The target was a CopG family transcriptional regulator from Archaea. Its binding site lay mainly across a group of β-strands, with an adjoining loop and part of a helix at the edge.

Target sequence: MILIANENDKPDDKNEVKNSEHKDKPIYVKVSDETRGLIDKYKVQGTTISDLIRNAIKCYDDFNSISPEIHATIEKYRENSESDISFIERAIRYFGDQKNIDRDLWIRARDEMKMMLIGKTTFNQLIAAAEAPQDSLEKPWHKNVAIDIILWYNEAKPLKSLSIEEIISTIQKMWVVANYFHTIDVVKAGEDEFHVLFRHRQNKRYSSYWLGYFTELFASDEISFKCTVEGHSFDESLSLIIKIGYKK

The starting design was a 71-residue minibinder: GRPPYREYIFRFRNPDGTPEQIARIVRSHRLIFKKEVADEGQPDREVVVRGEMPYNPDDGTTRLTITVRIY

Computed backbone of the complex, before any changes:
């Protein structure tokens, strides 16, 4: 496609030659002022119009030759105000950040070395519980940071607007990603009853710690609902039966 | 042959467990694992959950073992 004219309908044959030695048939296209400005921009940089058009068509064809799956991914994940090119740049920057040795090392350490991502407050509470008599594990923390993690994960949404489903879903994602548990399974029974099974490969003291941790979370005045929690700790799992009484 | 079932064992060392609590635990595990097989695309598989509570007369304690079998 050869772009020769602005939006003026009158043809000026300024490139006309009287002979017919041109090998290719010309293509005539009207262009907007914006497109003309882009043509002029690259012409000033030394690109011929023929080279510009050839390269632009090739670039267009290369982009459209990307698989339909990738085009669907762009459409699915780009933001409403973001162009396709802006999304691609953001995705490449994200990919480059994944090549950061620290991020790759964490993923490998979690999966290959069975390491956990533990908040400093939680870790300090575990250390304190390990130094204390056994009965202190029934209340092993001075500050339960689960609400802070839930708020962080659900950015922008106030805690009072989060449903029990949203809170449990956050727990399922964050505590599995951190590798505290290898699975967290949830079933809703009726309108107001939830069953949660956490499985891990540690020990019963680990189960007892997290049982108290999550029991205190659901007893918190900061969440939007009131519920009762029946909890049971096992050697490598803990279970919660949560029944919602009413919204606060 | 092949194993007739998949099995999970959950041990509960708490010395107190009323029959009502045990029934709720058994039901909870049945619900959880019934959902697991449904999520695996096999909702018709049978899930059997049992609780065993041997009483120890020497110390008056009961230990609970929950066994889940998926056939």
């Amino acid at each position: 496609m050869i772009l020769i004219a602005n939006e003026n309908d009158k043809p000026d044959d300024k490139n006309e030659v009287k002979n017919s030695e041109h090998k290719d048939k010309p293509i005539y296209v009207k262009v907007s002022d914006e497109t003309r400005g882009l043509i002029d921009k690259y012409k000033v940089q030394g690109t011929t119009i023929s080279d510009l058009i050839r390269n632009a068509i090739k670039c267009y064809d290369d982009f459209n030759s990307i698989s339909p799956e990738i085009h669907a991914t762009i459409e699915k994940y780009r933001e409403n105000s973001e162009s396709d090119i802006s999304f691609i740049e953001r995705a490449i920057r994200y990919f480059g950040d994944q090549k950061n040795i620290d991020r790759d090392l964490w993923i490998r350490a979690r999966d290959e070395m069975k390491m956990m991502l533990i908040g400093k407050t939680t870790f300090n509470q575990l250390i304190a519980a390990a130094e204390a008599p056994q009965d202190s594990l029934e209340k092993p923390w001075h500050k339960n940071v689960a609400i802070d993690i839930i708020l962080w994960y659900n950015e922008a949404k106030p805690l009072k607007s989060l449903s029990i489903e949203e809170i449990i879903s956050t727990i399922q994602k964050m505590w599995v990603v951190a590798n505290y548990f290898h699975t967290i399974d949830v079933v809703k029974a009726g309108e107001d009853e939830f069953h949660v099974l956490f499985r891990h490969r540690q020990n019963k003291r680990y189960s007892s710690y997290w049982l108290g941790y999550f029991t205190e979370l659901f007893a918190s005045d900061e969440i939007s609902f009131k519920c009762t929690v029946e909890g049971h700790s096992f050697d490598e799992s803990l279970s919660l039966i949560i029944k919602i009484g009413y919204k606060k | 042959g092949r194993p007739p079932y998949r099995e999970y064992i959950f041990r509960f060392r708490n010395p107190d467990g009323t029959p009502e609590q045990i029934a709720r635990i058994v039901r909870s595990h049945r619900l959880i694992f019934k959902k697991e097989v449904a999520d695996e695309g096999q909702p018709d598989r049978e899930v059997v959950v049992r609780g065993e509570m041997p009483y120890n007369p020497d110390d008056g304690t009961t230990r609970l073992t929950i066994t889940v079998r998926i056939y």

The binder's first helix lay over the target's strands, meeting Val187, His195 and Leu197 among charged neighbours such as Glu193, Arg199 and Glu230. Its first strand ran beside the target loop that carries Phe234 and Asp235. All structures and effects on binding described here were computed, not measured. Each variant was compared with the reference, meaning the best design up to that point, initially the starting design.

The variant carrying Phe33 to Leu, in the binder's helix, was predicted to have much lower affinity. Phe33 had rested against target Leu197 and Arg199, where its ring offered a broad face to both side chains. The variant could not be placed reliably on the target, so poorer packing by the smaller leucine was only a possible explanation. Phe33 was kept.

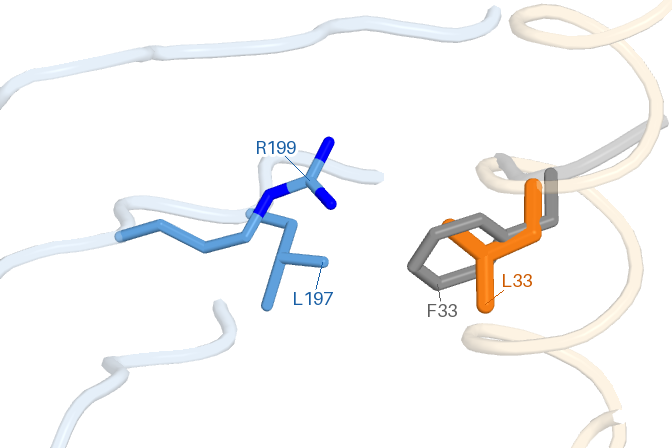
Phe33 to Leu beside target Leu197 and Arg199, with the old side chain in gray, the new one in orange and target residues in blue. In every panel, a dashed line is a polar contact in that particular model; the text goes by what most predictions agree on, which may be fewer bonds.

When His29 to Asn was applied in the same helix, binding was expected to weaken greatly. His29 had leaned on the ring of target Phe234. No dependable model of the new complex emerged, but a small amide may have been a poor substitute for a ring against this aromatic surface. The mutation was dropped.

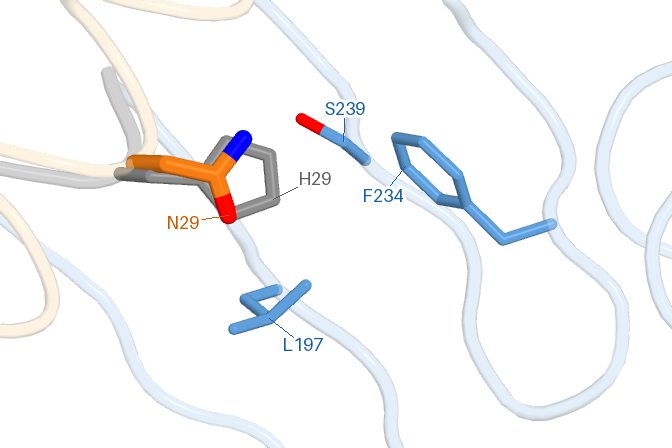
His29 to Asn, with target Leu197, Phe234 and Ser239.

With Arg13 to Glu, on the binder's first strand, the modelled complex seemed more tightly bound. Arginine had only grazed target Lys204 and Asp235, and glutamate merely brushed Asp235, so direct contacts did not explain the gain. Replacing a positive charge with a negative one near Lys204 may have helped. This variant became the reference.

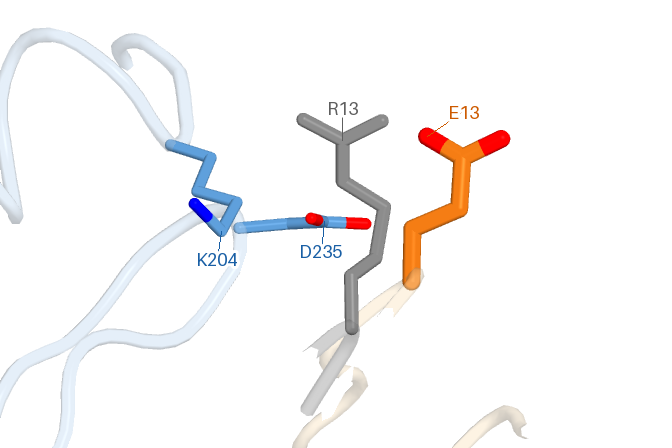
Arg13 to Glu near target Lys204 and Asp235.

Incorporating Arg11 to Thr on that strand was predicted to leave affinity about the same. The backbone hydrogen bond to the backbone of target Asp235 persisted, and threonine added a hydrogen bond to the same residue. This position probably contributed mainly through its backbone. Arg11 stayed.

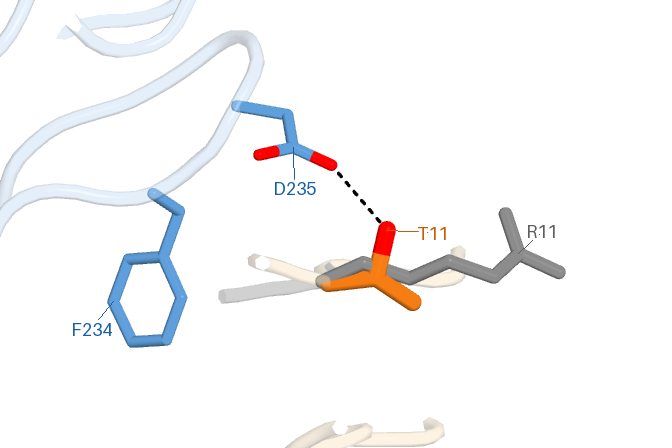
Arg11 to Thr beside target Phe234 and Asp235.

The helix variant Glu36 to Pro was computed to have lower affinity. Glu36 had formed a salt bridge with target Arg199, although it also sat near the negative Asp185. Proline made no lasting contact with the target, and it lacks the backbone NH that helices use for hydrogen bonding. Either could have contributed, and the variant was set aside.

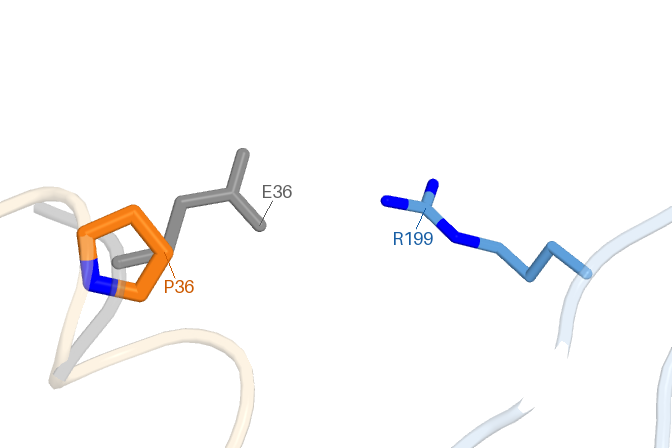
Glu36 to Pro, with target Arg199.

When Lys35 to Ala was applied at the neighbouring helix position, binding was expected to weaken. Both residues touched target Val187, so no lost partner explained the decline. Lysine's long hydrocarbon stem may have covered the valine better than a methyl group could. Lys35 was retained.

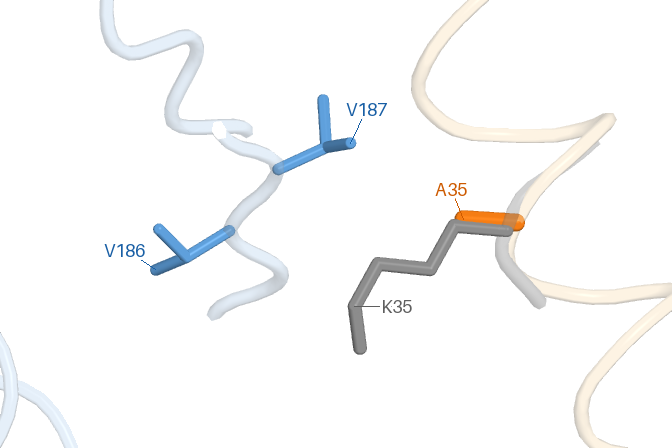
Lys35 to Ala beside target Val186 and Val187.

With Ile32 to Asp, the modelled complex seemed far more loosely bound. From the binder's helix, Ile32 had nestled among target Asp185, Val186, Val187, His195 and Leu197. The variant's placement was uncertain, but burying a carboxylate in this largely nonpolar patch, close to another aspartate, would probably be costly. The reference was unchanged.

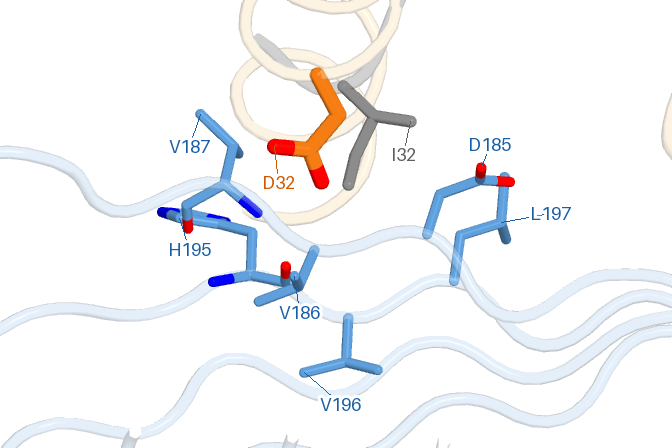
Ile32 to Asp, overlaid on the reference pose, with target Asp185, Val186, Val187, His195, Val196 and Leu197.

Incorporating Arg24 to His in the helix made little difference to predicted affinity. The salt bridge with target Glu230 gave way to a hydrogen bond, packing against that residue continued, and binder Ile25 gained contact with target Phe234. These interactions may have made up for the lost charge pair. The mutation was not carried forward.

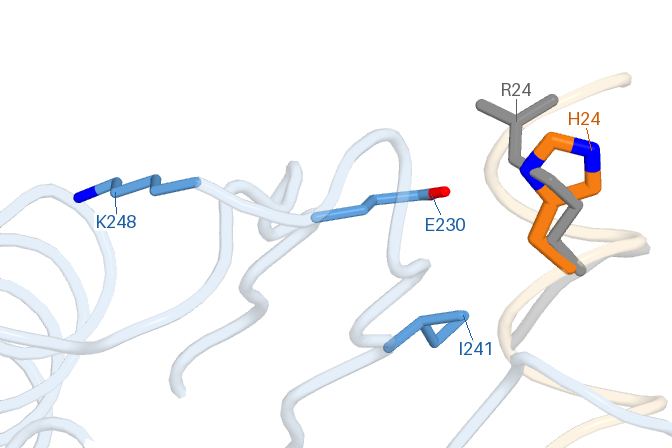
Arg24 to His, with target Glu230, Ile241 and Lys248.

The variant Phe12 to Thr, on the first strand, was predicted to have much higher affinity. Phenylalanine had lain against target Ser233 and Phe234. Threonine kept the Phe234 contact, settled against target Lys204, and hydrogen-bonded to both Lys204 and the backbone of Ser233. Elsewhere, the backbone of binder Glu13 gained a hydrogen bond to Lys204, while binder Ile25 and Ile32 reached target Phe234 and Val196, respectively. Removing a bulky nonpolar ring from this partly polar edge may have let both strand and helix seat better. This variant, carrying Glu13 and Thr12, became the reference.

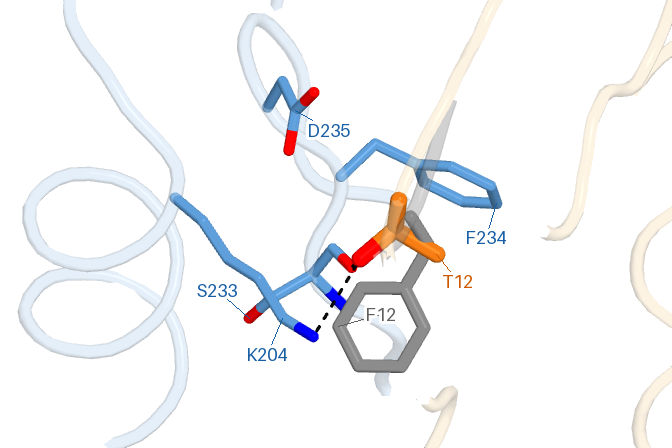
Phe12 to Thr among target Lys204, Ser233, Phe234 and Asp235.

When Ile25 to His was applied in the helix, binding was expected to persist essentially unchanged. Isoleucine had touched target His232 and Phe234. Histidine left Phe234, spread over Gly231, His232, Ser239, Leu240 and Ile241, and hydrogen-bonded to Ser239. However, binder Thr12 lost its bond to target Ser233, and binder Arg27 lost its salt bridge with target Glu193, possibly cancelling the gains. Ile25 stayed.

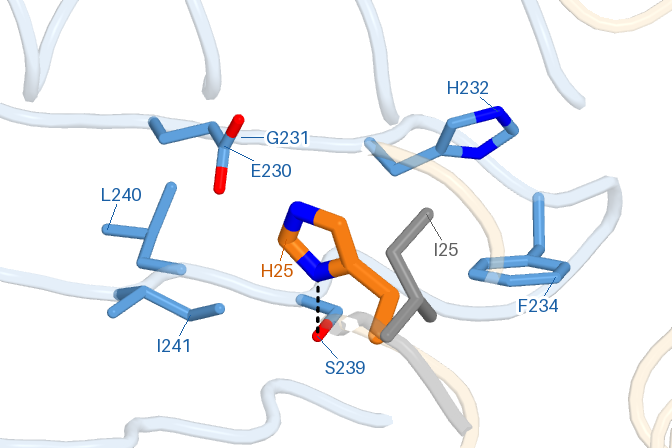
Ile25 to His, with target residues including His232, Phe234, Ser239 and Ile241.

With Glu36 to Lys, the modelled complex seemed about as tightly bound. The charge reversal exchanged partners on the target: lysine paired with Asp185 and now faced a like charge in Arg199. Binder Tyr8 gained contact with Arg199 as binder Phe33 lost it, and the binder's Arg27 salt bridge disappeared. Lying between opposite charges, this helix position apparently accommodated either sign. Glu36 was kept.

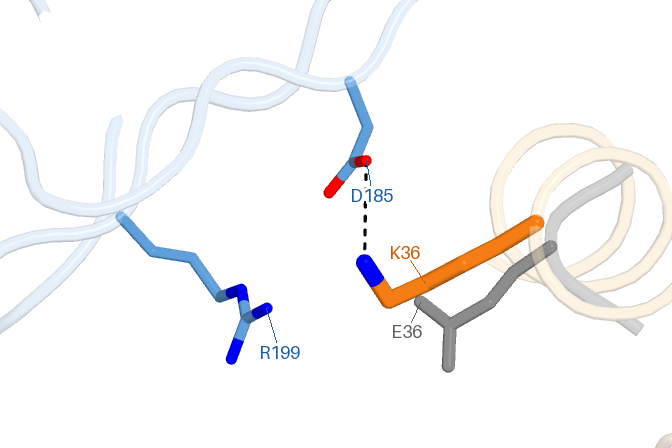
Glu36 to Lys, with target Asp185 and Arg199.

Incorporating Thr12 to Arg was not predicted to alter affinity appreciably. Arginine retained contact with target Phe234 but gave up the hydrogen bonds to Lys204 and Ser233. This suggested that the earlier gain at this strand position owed more to removing phenylalanine than to threonine's particular bonds or small size. Thr12 remained in the reference.

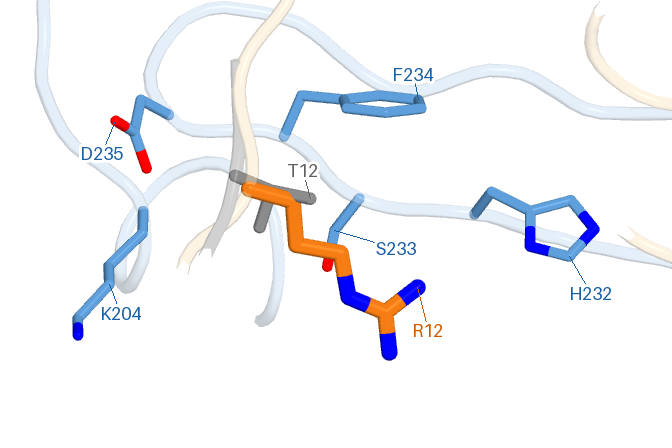
Thr12 to Arg among target Lys204, His232, Ser233, Phe234 and Asp235.

The variant Ile25 to Phe was computed to roughly preserve affinity. Like histidine, the new ring left target Phe234 and covered a wider area, here Glu230, Gly231, His232, Ser239, Leu240 and Ile241. Binder Thr12 again lost its bond to target Ser233. Wider coverage by the helix seemed to come at a cost nearby, and the mutation was not adopted.

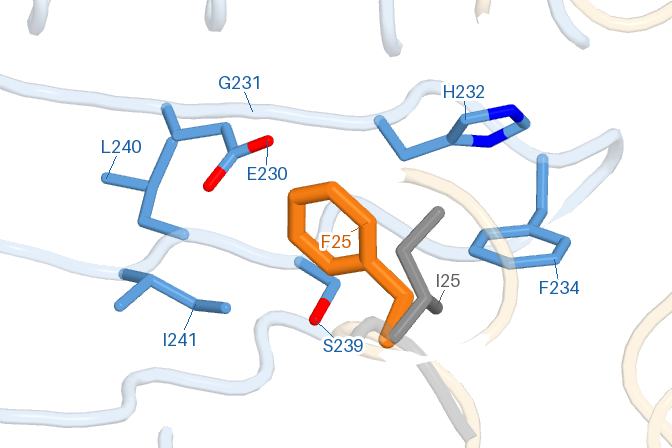
Ile25 to Phe, with target residues including Glu230, His232, Phe234 and Ile241.

When Arg11 to Glu was applied, binding was expected to hold about steady. Glutamate brought a negative charge close to target Asp235, yet the hydrogen bond between their backbones survived. As with threonine, the result fitted a strand position where the side chain mattered little. The reference kept Arg11.

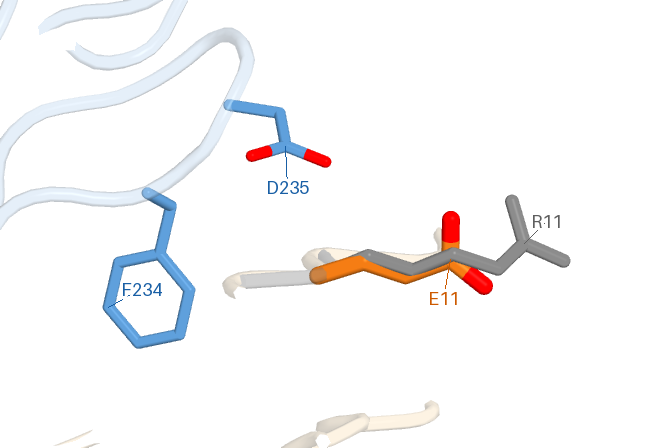
Arg11 to Glu beside target Phe234 and Asp235.

With Thr12 to Asp, the modelled complex seemed bound about as firmly as the reference. Aspartate still touched target Lys204 and Phe234, and replaced threonine's hydrogen bonds with a salt bridge to Lys204 and a hydrogen bond to target His232. The backbone of binder Glu13 switched from Lys204 to target Asp235, while that of binder Asn14 took up Lys204. Both Asp12 and Glu13 now lay near the negative Asp235, which may have offset the new attractions. Thr12 was retained.

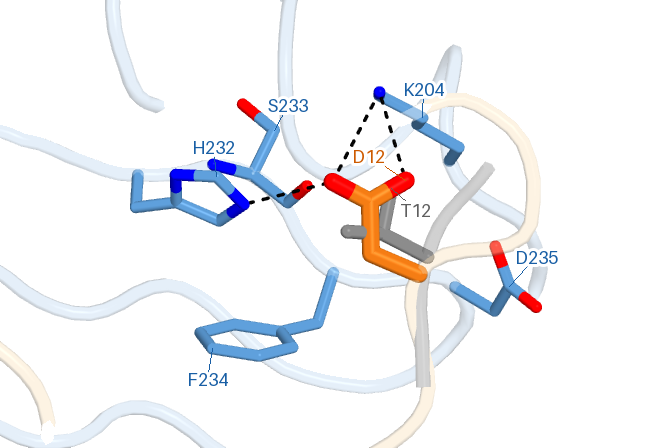
Thr12 to Asp among target Lys204, His232, Ser233, Phe234 and Asp235.

Incorporating Leu31 to Asn in the helix left predicted affinity much as it was. Asparagine maintained leucine's contact with target His195 and added a hydrogen bond, consistent with histidine accepting both polar and nonpolar neighbours. Binder Ile22 and Ile25 gained contact with target His232 and Ser239, respectively, while binder Arg27 parted from target Glu193. Leu31 stayed.

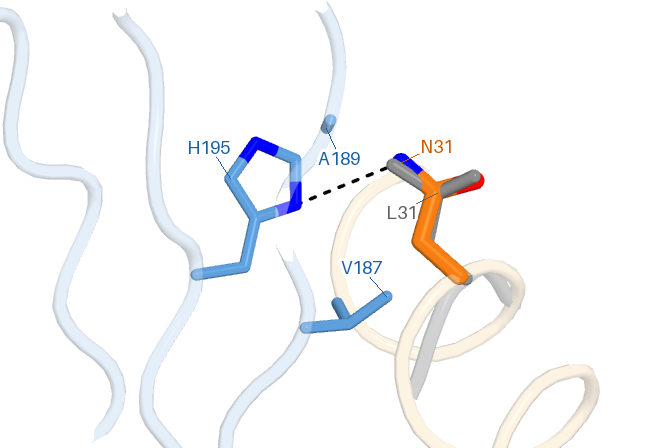
Leu31 to Asn, with target Val187, Ala189 and His195.

The variant Phe33 to Leu, now made on the reference carrying Thr12 and Glu13, was predicted to have about the same affinity. Leucine lost the ring's packing against target Leu197 and only skimmed Arg199, and the binder's Arg27 salt bridge was lost as well. The same mutation had been very damaging in the starting design, so the changes on the first strand may have made the interface less dependent on this ring. The reference kept Phe33.

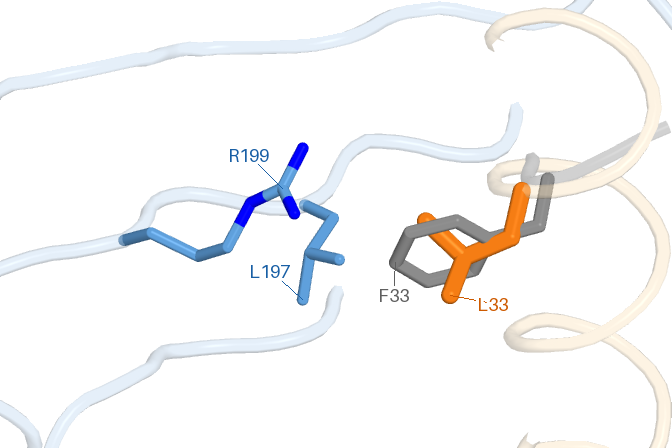
Phe33 to Leu beside target Leu197 and Arg199.

The best design overall combined Arg13 to Glu with Phe12 to Thr, and was predicted to bind far better than the start, with a confidently modelled interface.

Final sequence: GRPPYREYIFRTENPDGTPEQIARIVRSHRLIFKKEVADEGQPDREVVVRGEMPYNPDDGTTRLTITVRIY

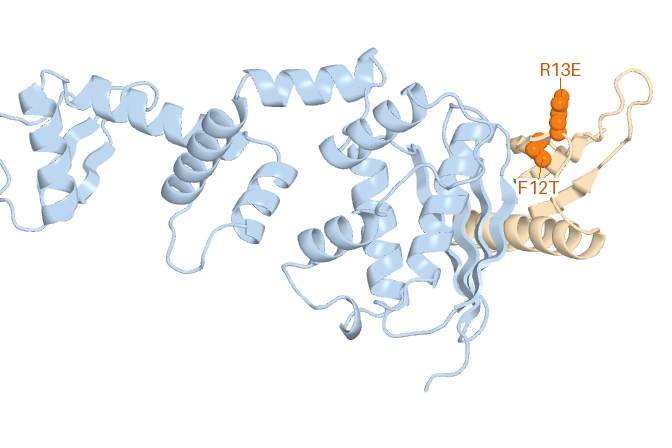
The whole final complex, with the target in pale blue, the binder in pale orange and the changed side chains, Thr12 and Glu13, as orange spheres.

For this target, the predictions favored a helix that covered the strands with substantial side chains. Binder Ile32 occupied the patch around target Val187, His195 and Leu197, the long stem of Lys35 lay against Val187, and the ring of His29 met target Phe234. Binder Phe33 was the safer choice against Leu197 and Arg199, although its importance depended on the rest of the design. Binder Phe10, Leu64 and Ile66 also gathered around Phe234, and binder Ser28 hydrogen-bonded to His195, but these positions were not varied. On the binder's first strand, the predictions favored backbone pairing with target Asp235 at position 11, a polar residue at 12 (Thr, Arg and Asp fared alike), and Glu over Arg at 13. Binder position 36 accepted either charge, while rings at 25 and new hydrogen bonds at 11, 24 or 31 brought no clear benefit. The binder residues the predictions argued against were Asp at 32, Asn at 29, Ala at 35, Pro at 36 and Phe at 12.